Target, Ribonuclease P protein component from unclassified Elusimicrobiota: MKKFSFPGSARLRGRKIFEFVFDKGTKVSTRDLVMWFCLPGSETAADTRPASRGSGGRTAEMGLVVSKKTGGAVRRNRLKRLMREAFRLSKAALTDGTRIIVYPKAGCGIKNLSDARNAMNAVWARAKIKKC

Starting nanobody, numbered sequentially like the target: QVKLEESGGGLVQAGGSLRLSCAASGRTSSIFGMGWFRQTPGKERELVAAIFIDEGETHYADSVKGRFTISRDNAKSTVYLQMNSLKPEDTAVYYCAARLLEGLSPYWGPGTQVTVSS

In silico complex, binder last:
Amino acid sequence: MKKFSFPGSARLRGRKIFEFVFDKGTKVSTRDLVMWFCLPGSETAADTRPASRGSGGRTAEMGLVVSKKTGGAVRRNRLKRLMREAFRLSKAALTDGTRIIVYPKAGCGIKNLSDARNAMNAVWARAKIKKC
Amino acid sequence: QVKLEESGGGLVQAGGSLRLSCAASGRTSSIFGMGWFRQTPGKERELVAAIFIDEGETHYADSVKGRFTISRDNAKSTVYLQMNSLKPEDTAVYYCAARLLEGLSPYWGPGTQVTVSS
């Protein structure tokens, strides 16, 4: 029996993800999603900042941005829940330490968990960020 | 392309307030997020605050929570950083940044100096 889960919208990890999106993220798009991503160790070779990070995390992390253009509050909240659950179920397929921000497009056809998982798998495949 | 122009920096005593503005011009319709970074000489830029334009969701560095507020003009591609209870540690060059749905790289403004004297 599951107790409960915490939504990711208030997580402190989101700040580091947003910082990377504004500075270093690589963009990819599919029909339903825009995604920015950073692989572990993907900083440029010219970036010689002091070593201040711990070891790479084992699990990929996602920030999620849902535009008001996707619908009203009920639709947006449902879309957030679907996308977060799809990520939780699928993130083991991503290279450990991968960081992504996902932006569902206006007019995307995501209606249920299966749609959300399919949309994520498609954009992840295009970005070539899944494990072998 | 997008141009960013910061304003509102300057010298202020500790405990005081400043309001920074960042005006975006050009092809601004696909900006999905804007934010403020700051940098002191010899250190990496750090995120101060960010806002997602359509959603209005905001994020803050722990060091500025409760003191700084990011907001935007509803009708314009302009974001603001209200900085209250300023400390000497807040002294830095503040850069506005924008991420677009199109394009590969963020846009950065030229920066504005904020100096907080004790």

Every structure and every effect on binding described here came from computation, not from experiment.

## Mutant 1: positions 54, 55 and 106

Introducing D to G at binder position 54, E to D at 55 and P to L at 106 brought a predicted decline in binding. Together these removed one CDR2 carboxylate, shortened another and freed the CDR3 backbone. Neither design could be placed reliably on the target, so no contact explained the decline. The starting design remained the incumbent.

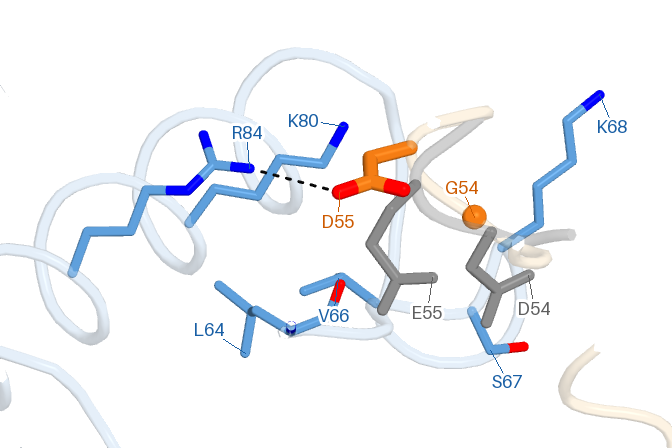
Positions 54 (D to G) and 55 (E to D) near target V66, S67 and K68, with the old binder laid onto the new pose, old side chains gray, new ones orange and target residues blue. Dashes in these pictures mark polar contacts in a single prediction; only those that persist from model to model count as bonds in the text.

## Mutant 2: position 54

With D to E at position 54, the mutant was predicted to bind about as tightly as the incumbent. The replacement lengthened a CDR2 side chain while keeping its charge. The binding mode stayed uncertain, and the mutant was set aside.

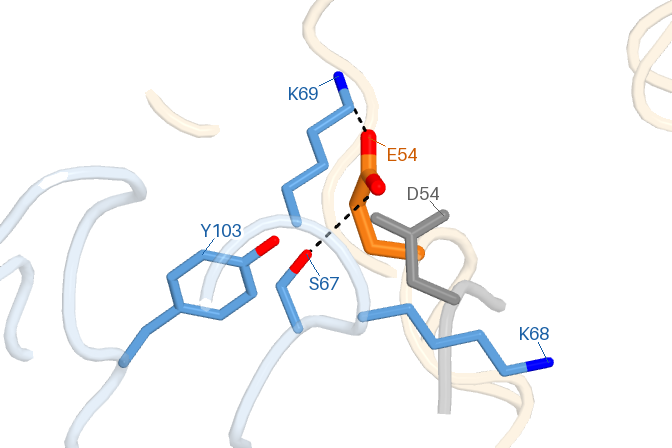
D to E at position 54, with target S67, K68 and K69.

## Mutant 3: positions 52, 99 and 100

F to L at position 52, R to Y at 99 and L to A at 100 had essentially no expected effect on affinity. Trimming hydrophobic residues in CDR2 and CDR3 and removing a positive charge still gave no dependable pose. None was kept.

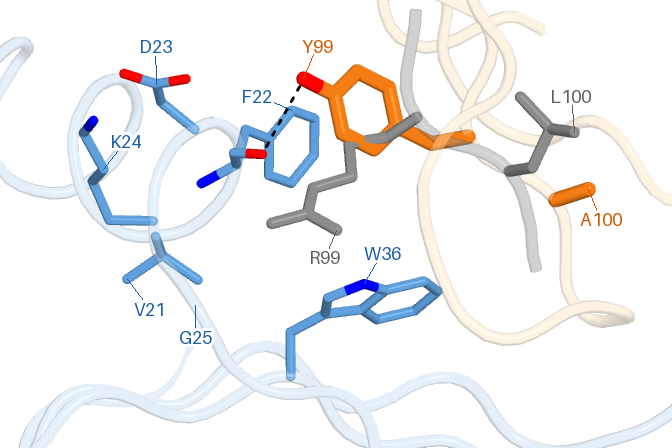
Positions 99 (R to Y) and 100 (L to A), with target V21, F22 and W36.

## Mutant 4: position 33

Introducing G to N at position 33 lowered predicted binding. CDR1 acquired a polar amide where it had had no side chain, but with both poses unresolved the cause was unclear. The glycine stayed.

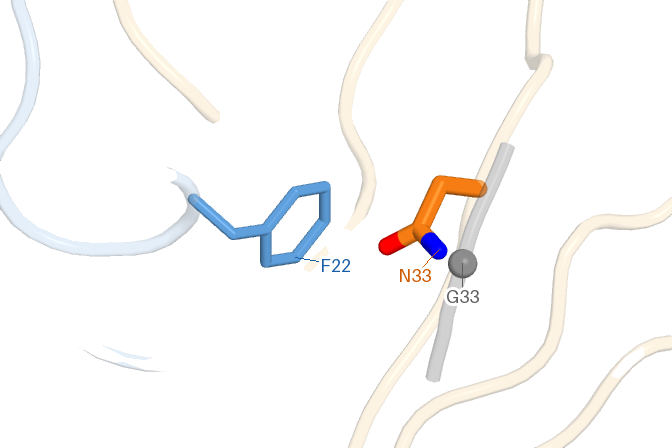
G to N at position 33, with target F22.

## Mutant 5: position 104

L to P at position 104 made a tighter predicted binder than the incumbent, and a well-defined pose emerged. The CDR3 proline only grazed target K27, so direct contact seemed an unlikely cause. Proline restricts the backbone and may have steadied the loop, where the neighboring G103 hydrogen-bonded to K27. This mutant became the incumbent.

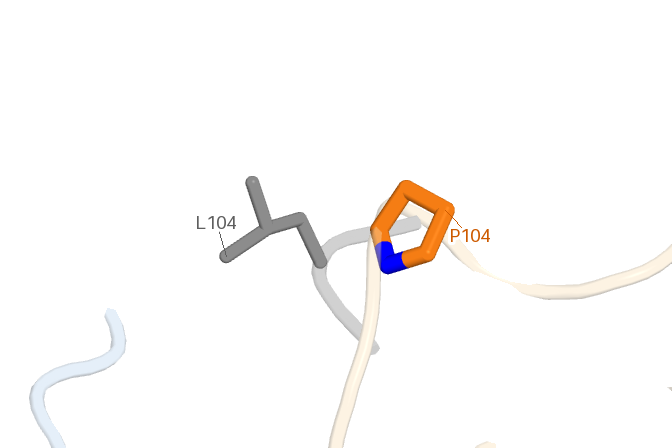
L to P at position 104, with the old binder laid onto the new pose and no target residue near enough to draw.

## Mutant 6: position 103

The computed effect of G to S at position 103 was detrimental. The glycine had formed a backbone hydrogen bond with target K27; with serine, the pose became uncertain. Serine can make the same bond, so the contacts left the decline unexplained. It was not adopted.

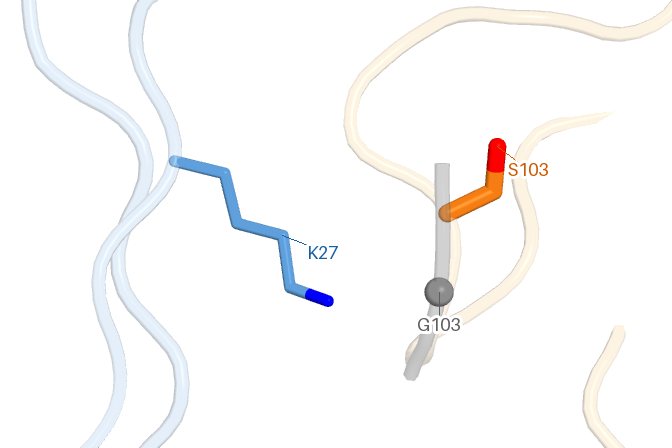
G to S at position 103, with target K27.

## Mutant 7: positions 54, 58 and 102

Introducing D to L at position 54, T to V at 58 and E to D at 102 weakened modelled binding. In the incumbent, D54 had hydrogen-bonded to target S67, T58 had brushed target F18, and E102 had formed a salt bridge with target K105. Leucine lacks a polar side chain and aspartate has less reach than glutamate, so either might have contributed. The mutant lost its defined pose and was discarded.

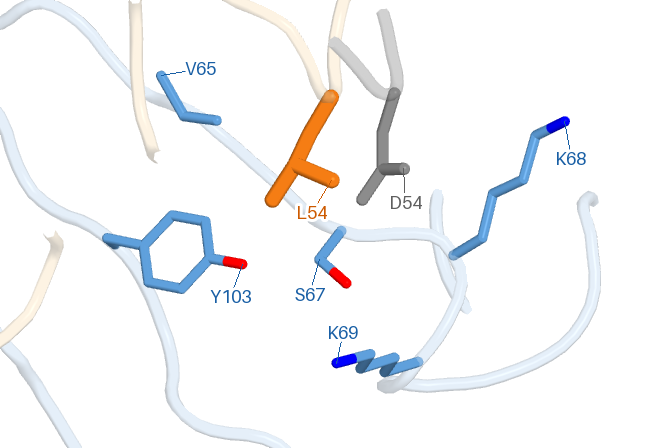
D to L at position 54, with target S67, K68 and K69.

## Mutant 8: positions 33, 52 and 59

With G to K at position 33, F to N at 52 and H to P at 59, the mutant was a far looser predicted binder. Binder G33 had skimmed target F22, F52 had rested against I17, F18, V21 and V65, and H59 had lain against R15 and F18. Charged and polar groups probably suited this largely hydrophobic surface poorly, and proline may have distorted CDR2. No reliable pose survived, and the incumbent stood.

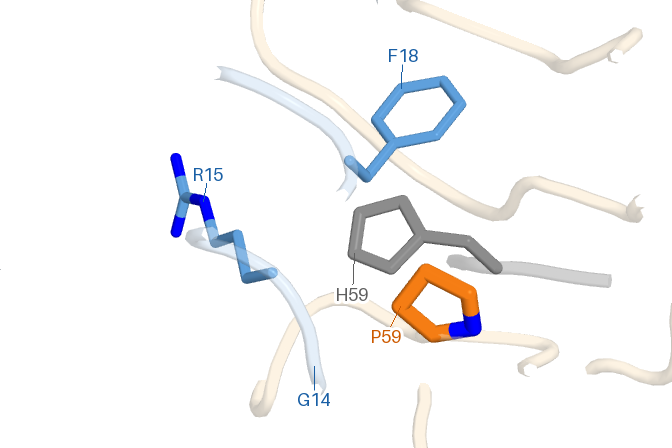
H to P at position 59, with target G14, R15 and F18.

## Mutant 9: positions 32, 50 and 103

F to Y at position 32, A to D at 50 and G to A at 103 were together strongly detrimental to predicted affinity. Binder F32 had nestled among target V21, W36 and Y103, A50 had faced target F18 and F22, and G103 had bonded to target K27. Burying a carboxylate against aromatic rings was a plausible cost, although the mutant's uncertain pose could not confirm it. All were dropped.

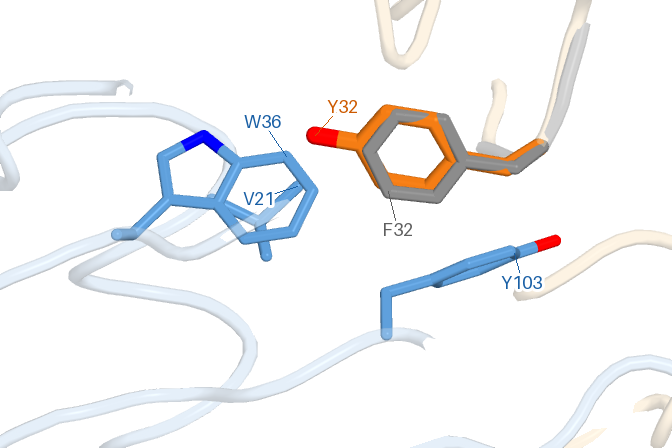
F to Y at position 32, with the mutant laid onto the earlier pose beside target V21, W36 and Y103.

## Mutant 10: positions 33, 52 and 100

Introducing G to A at position 33, F to L at 52 and L to W at 100 greatly improved predicted binding. Where glycine had only skimmed target F22, alanine's methyl group met both F18 and F22. Binder L52 kept target F18 and V65 but gave up I17 and V21. W100 made no persistent contact, whereas the leucine had grazed target K27.

Elsewhere, binder F32 and E55 reached target V65, L101 left target V34, and R99 came close to the like-charged target K27. A small nonpolar group at 33 plausibly fitted the helix face where asparagine and lysine had not, but no mutant isolated its contribution. The three replacements passed into the new incumbent.

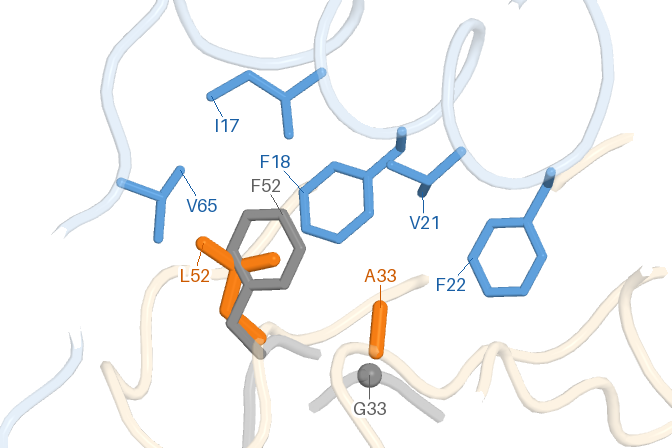
Positions 33 (G to A) and 52 (F to L), with target I17, F18, V21, F22 and V65.

## Mutant 11: position 98

A to Y at position 98 gave a looser predicted binder than the incumbent. Both side chains made only glancing contact with target F22, so the ring added bulk to CDR3 without adding interface. The contacts offered no further explanation, and alanine was retained.

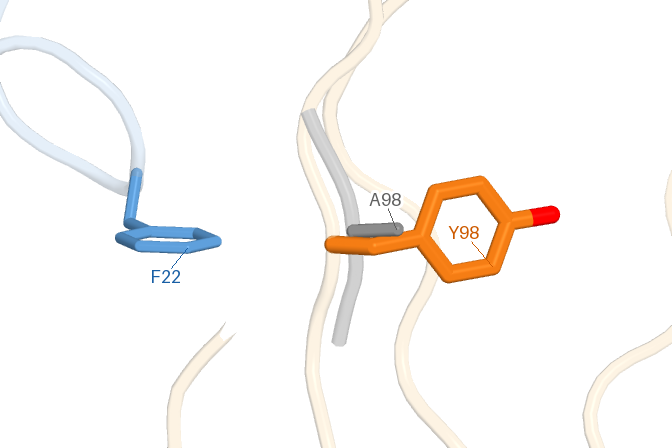
A to Y at position 98, with target F22.

## Mutant 12: positions 32 and 35

The expected effect of F to W at position 32 with G to T at 35 was severely detrimental. The tryptophan kept target W36 and Y103 but exchanged V21 and V65 for F22, which T35 also pressed against more fully than glycine had.

The pose shifted. Binder F37, R99 and L101 gained contacts with target D23, F22 and V34, respectively, while S29 lost its backbone hydrogen bond to target K69, A33 left F18 and L52 left V65. The added CDR1 bulk had apparently displaced the binder, and the incumbent was kept.

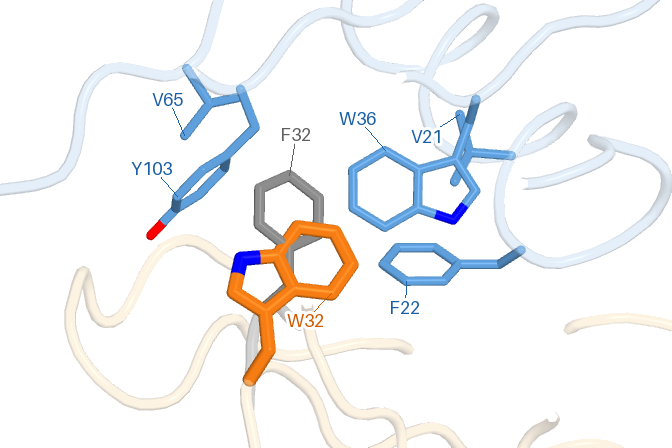
F to W at position 32, with target V21, F22, W36, V65 and Y103.

## Mutant 13: position 55

Introducing E to Y at position 55 caused a steep decline in predicted binding. The glutamate had lain along target V65 and S67 and hydrogen-bonded to the S67 backbone. Tyrosine merely rested on S67, suggesting that this loop suited a flexible hydrogen-bond acceptor better than a ring. Binder R99 moved away from target K27, but evidently that did not compensate. The glutamate stayed.

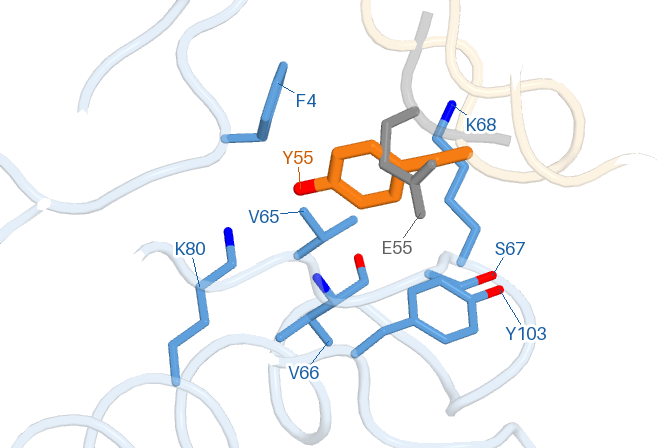
E to Y at position 55, with target V65, V66, S67 and K68.

## Mutant 14: positions 99 and 103

With R to D at position 99 and G to S at 103, the mutant was a far tighter predicted binder. The arginine had covered target V21 and F22 but held a positive charge beside K27. Aspartate kept V21 and turned that repulsion into a salt bridge. Binder S103 preserved the backbone hydrogen bond to K27 and W100 added another, although L52 left target V65.

Serine alone had been unfavorable in an earlier background, so the charge reversal was the likelier source of the gain, though it was never tested alone. Both replacements entered the incumbent.

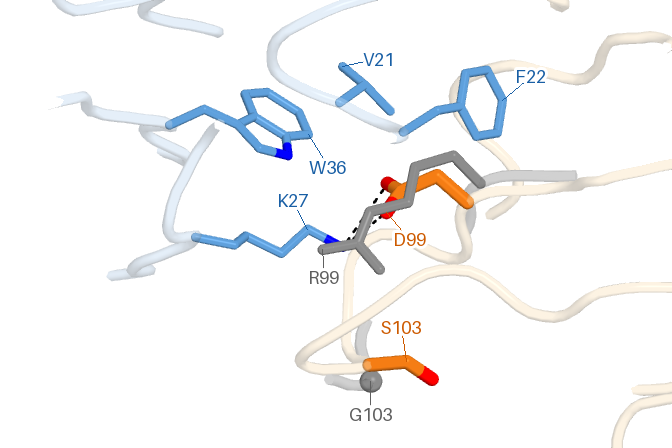
Positions 99 (R to D) and 103 (G to S), with target V21, F22, K27 and W36.

## Mutant 15: positions 32 and 98

F to G at position 32 with A to W at 98 was highly detrimental to computed affinity. Glycine retained none of the phenylalanine's contacts with target V21, W36, V65 and Y103, while W98, like alanine, only brushed target F22. Binder L101 reached target W36, but S29 lost its bond to target K69. Emptying the hydrophobic site probably mattered, though bulk at 98 had already proved unfavorable alone. Neither replacement was kept.

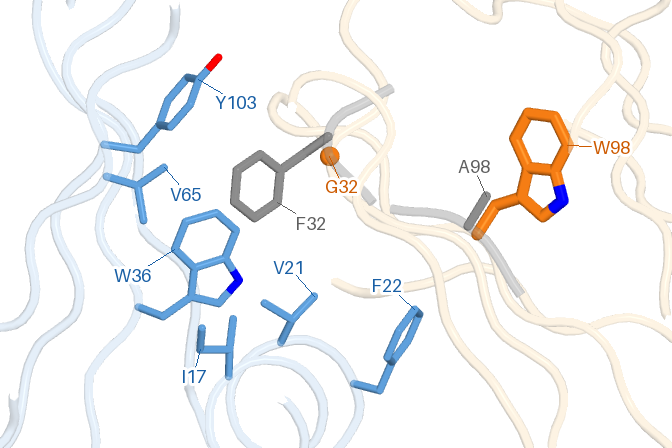
Positions 32 (F to G) and 98 (A to W), with target V21, F22, W36, V65 and Y103.

## What the target favored

Mutant 14 was the best design, predicted to bind far better than the start and with a confidently modelled interface. It carried A33, L52, D99, W100, S103 and P104.

Final sequence: QVKLEESGGGLVQAGGSLRLSCAASGRTSSIFAMGWFRQTPGKERELVAAILIDEGETHYADSVKGRFTISRDNAKSTVYLQMNSLKPEDTAVYYCAADWLESPSPYWGPGTQVTVSS

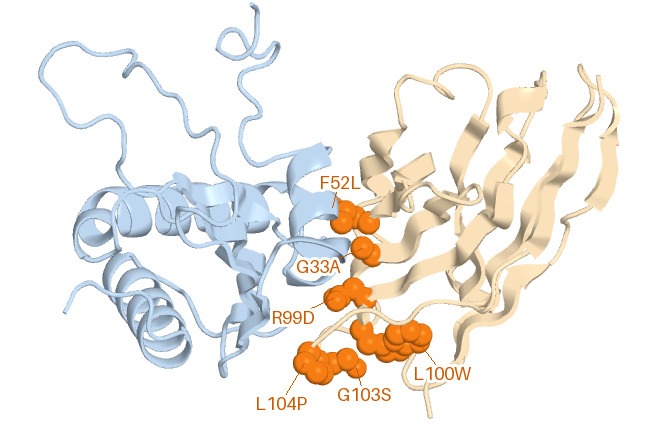
The final complex, with the target pale blue, the binder pale orange and side chains differing from the start as orange spheres.

The predictions favored nonpolar cover for the target's helix. Its F18 and F22 were met by small alanines at binder positions 33, 50 and 97, together with F37, L52, H59 and P106. Beside them, target V21, W36, V65 and Y103 suited a phenylalanine at binder position 32.

Around this core, the models favored acidic side chains: binder D99 paired with target K27, D54 paired with K69, E55 lay along V65 and S67, and E57 bonded to the G14 backbone. Backbone hydrogen bonds tied binder S29 to target K69, and W100, L101 and S103 to K27, with proline at 104 perhaps steadying CDR3.

The predictions argued against aromatic rings at 55 and 98. Less directly, since the evidence came mostly from combined replacements, they discouraged altering F32, placing polar or charged groups at 33, 50 or 52, and leaving a positive charge beside target K27.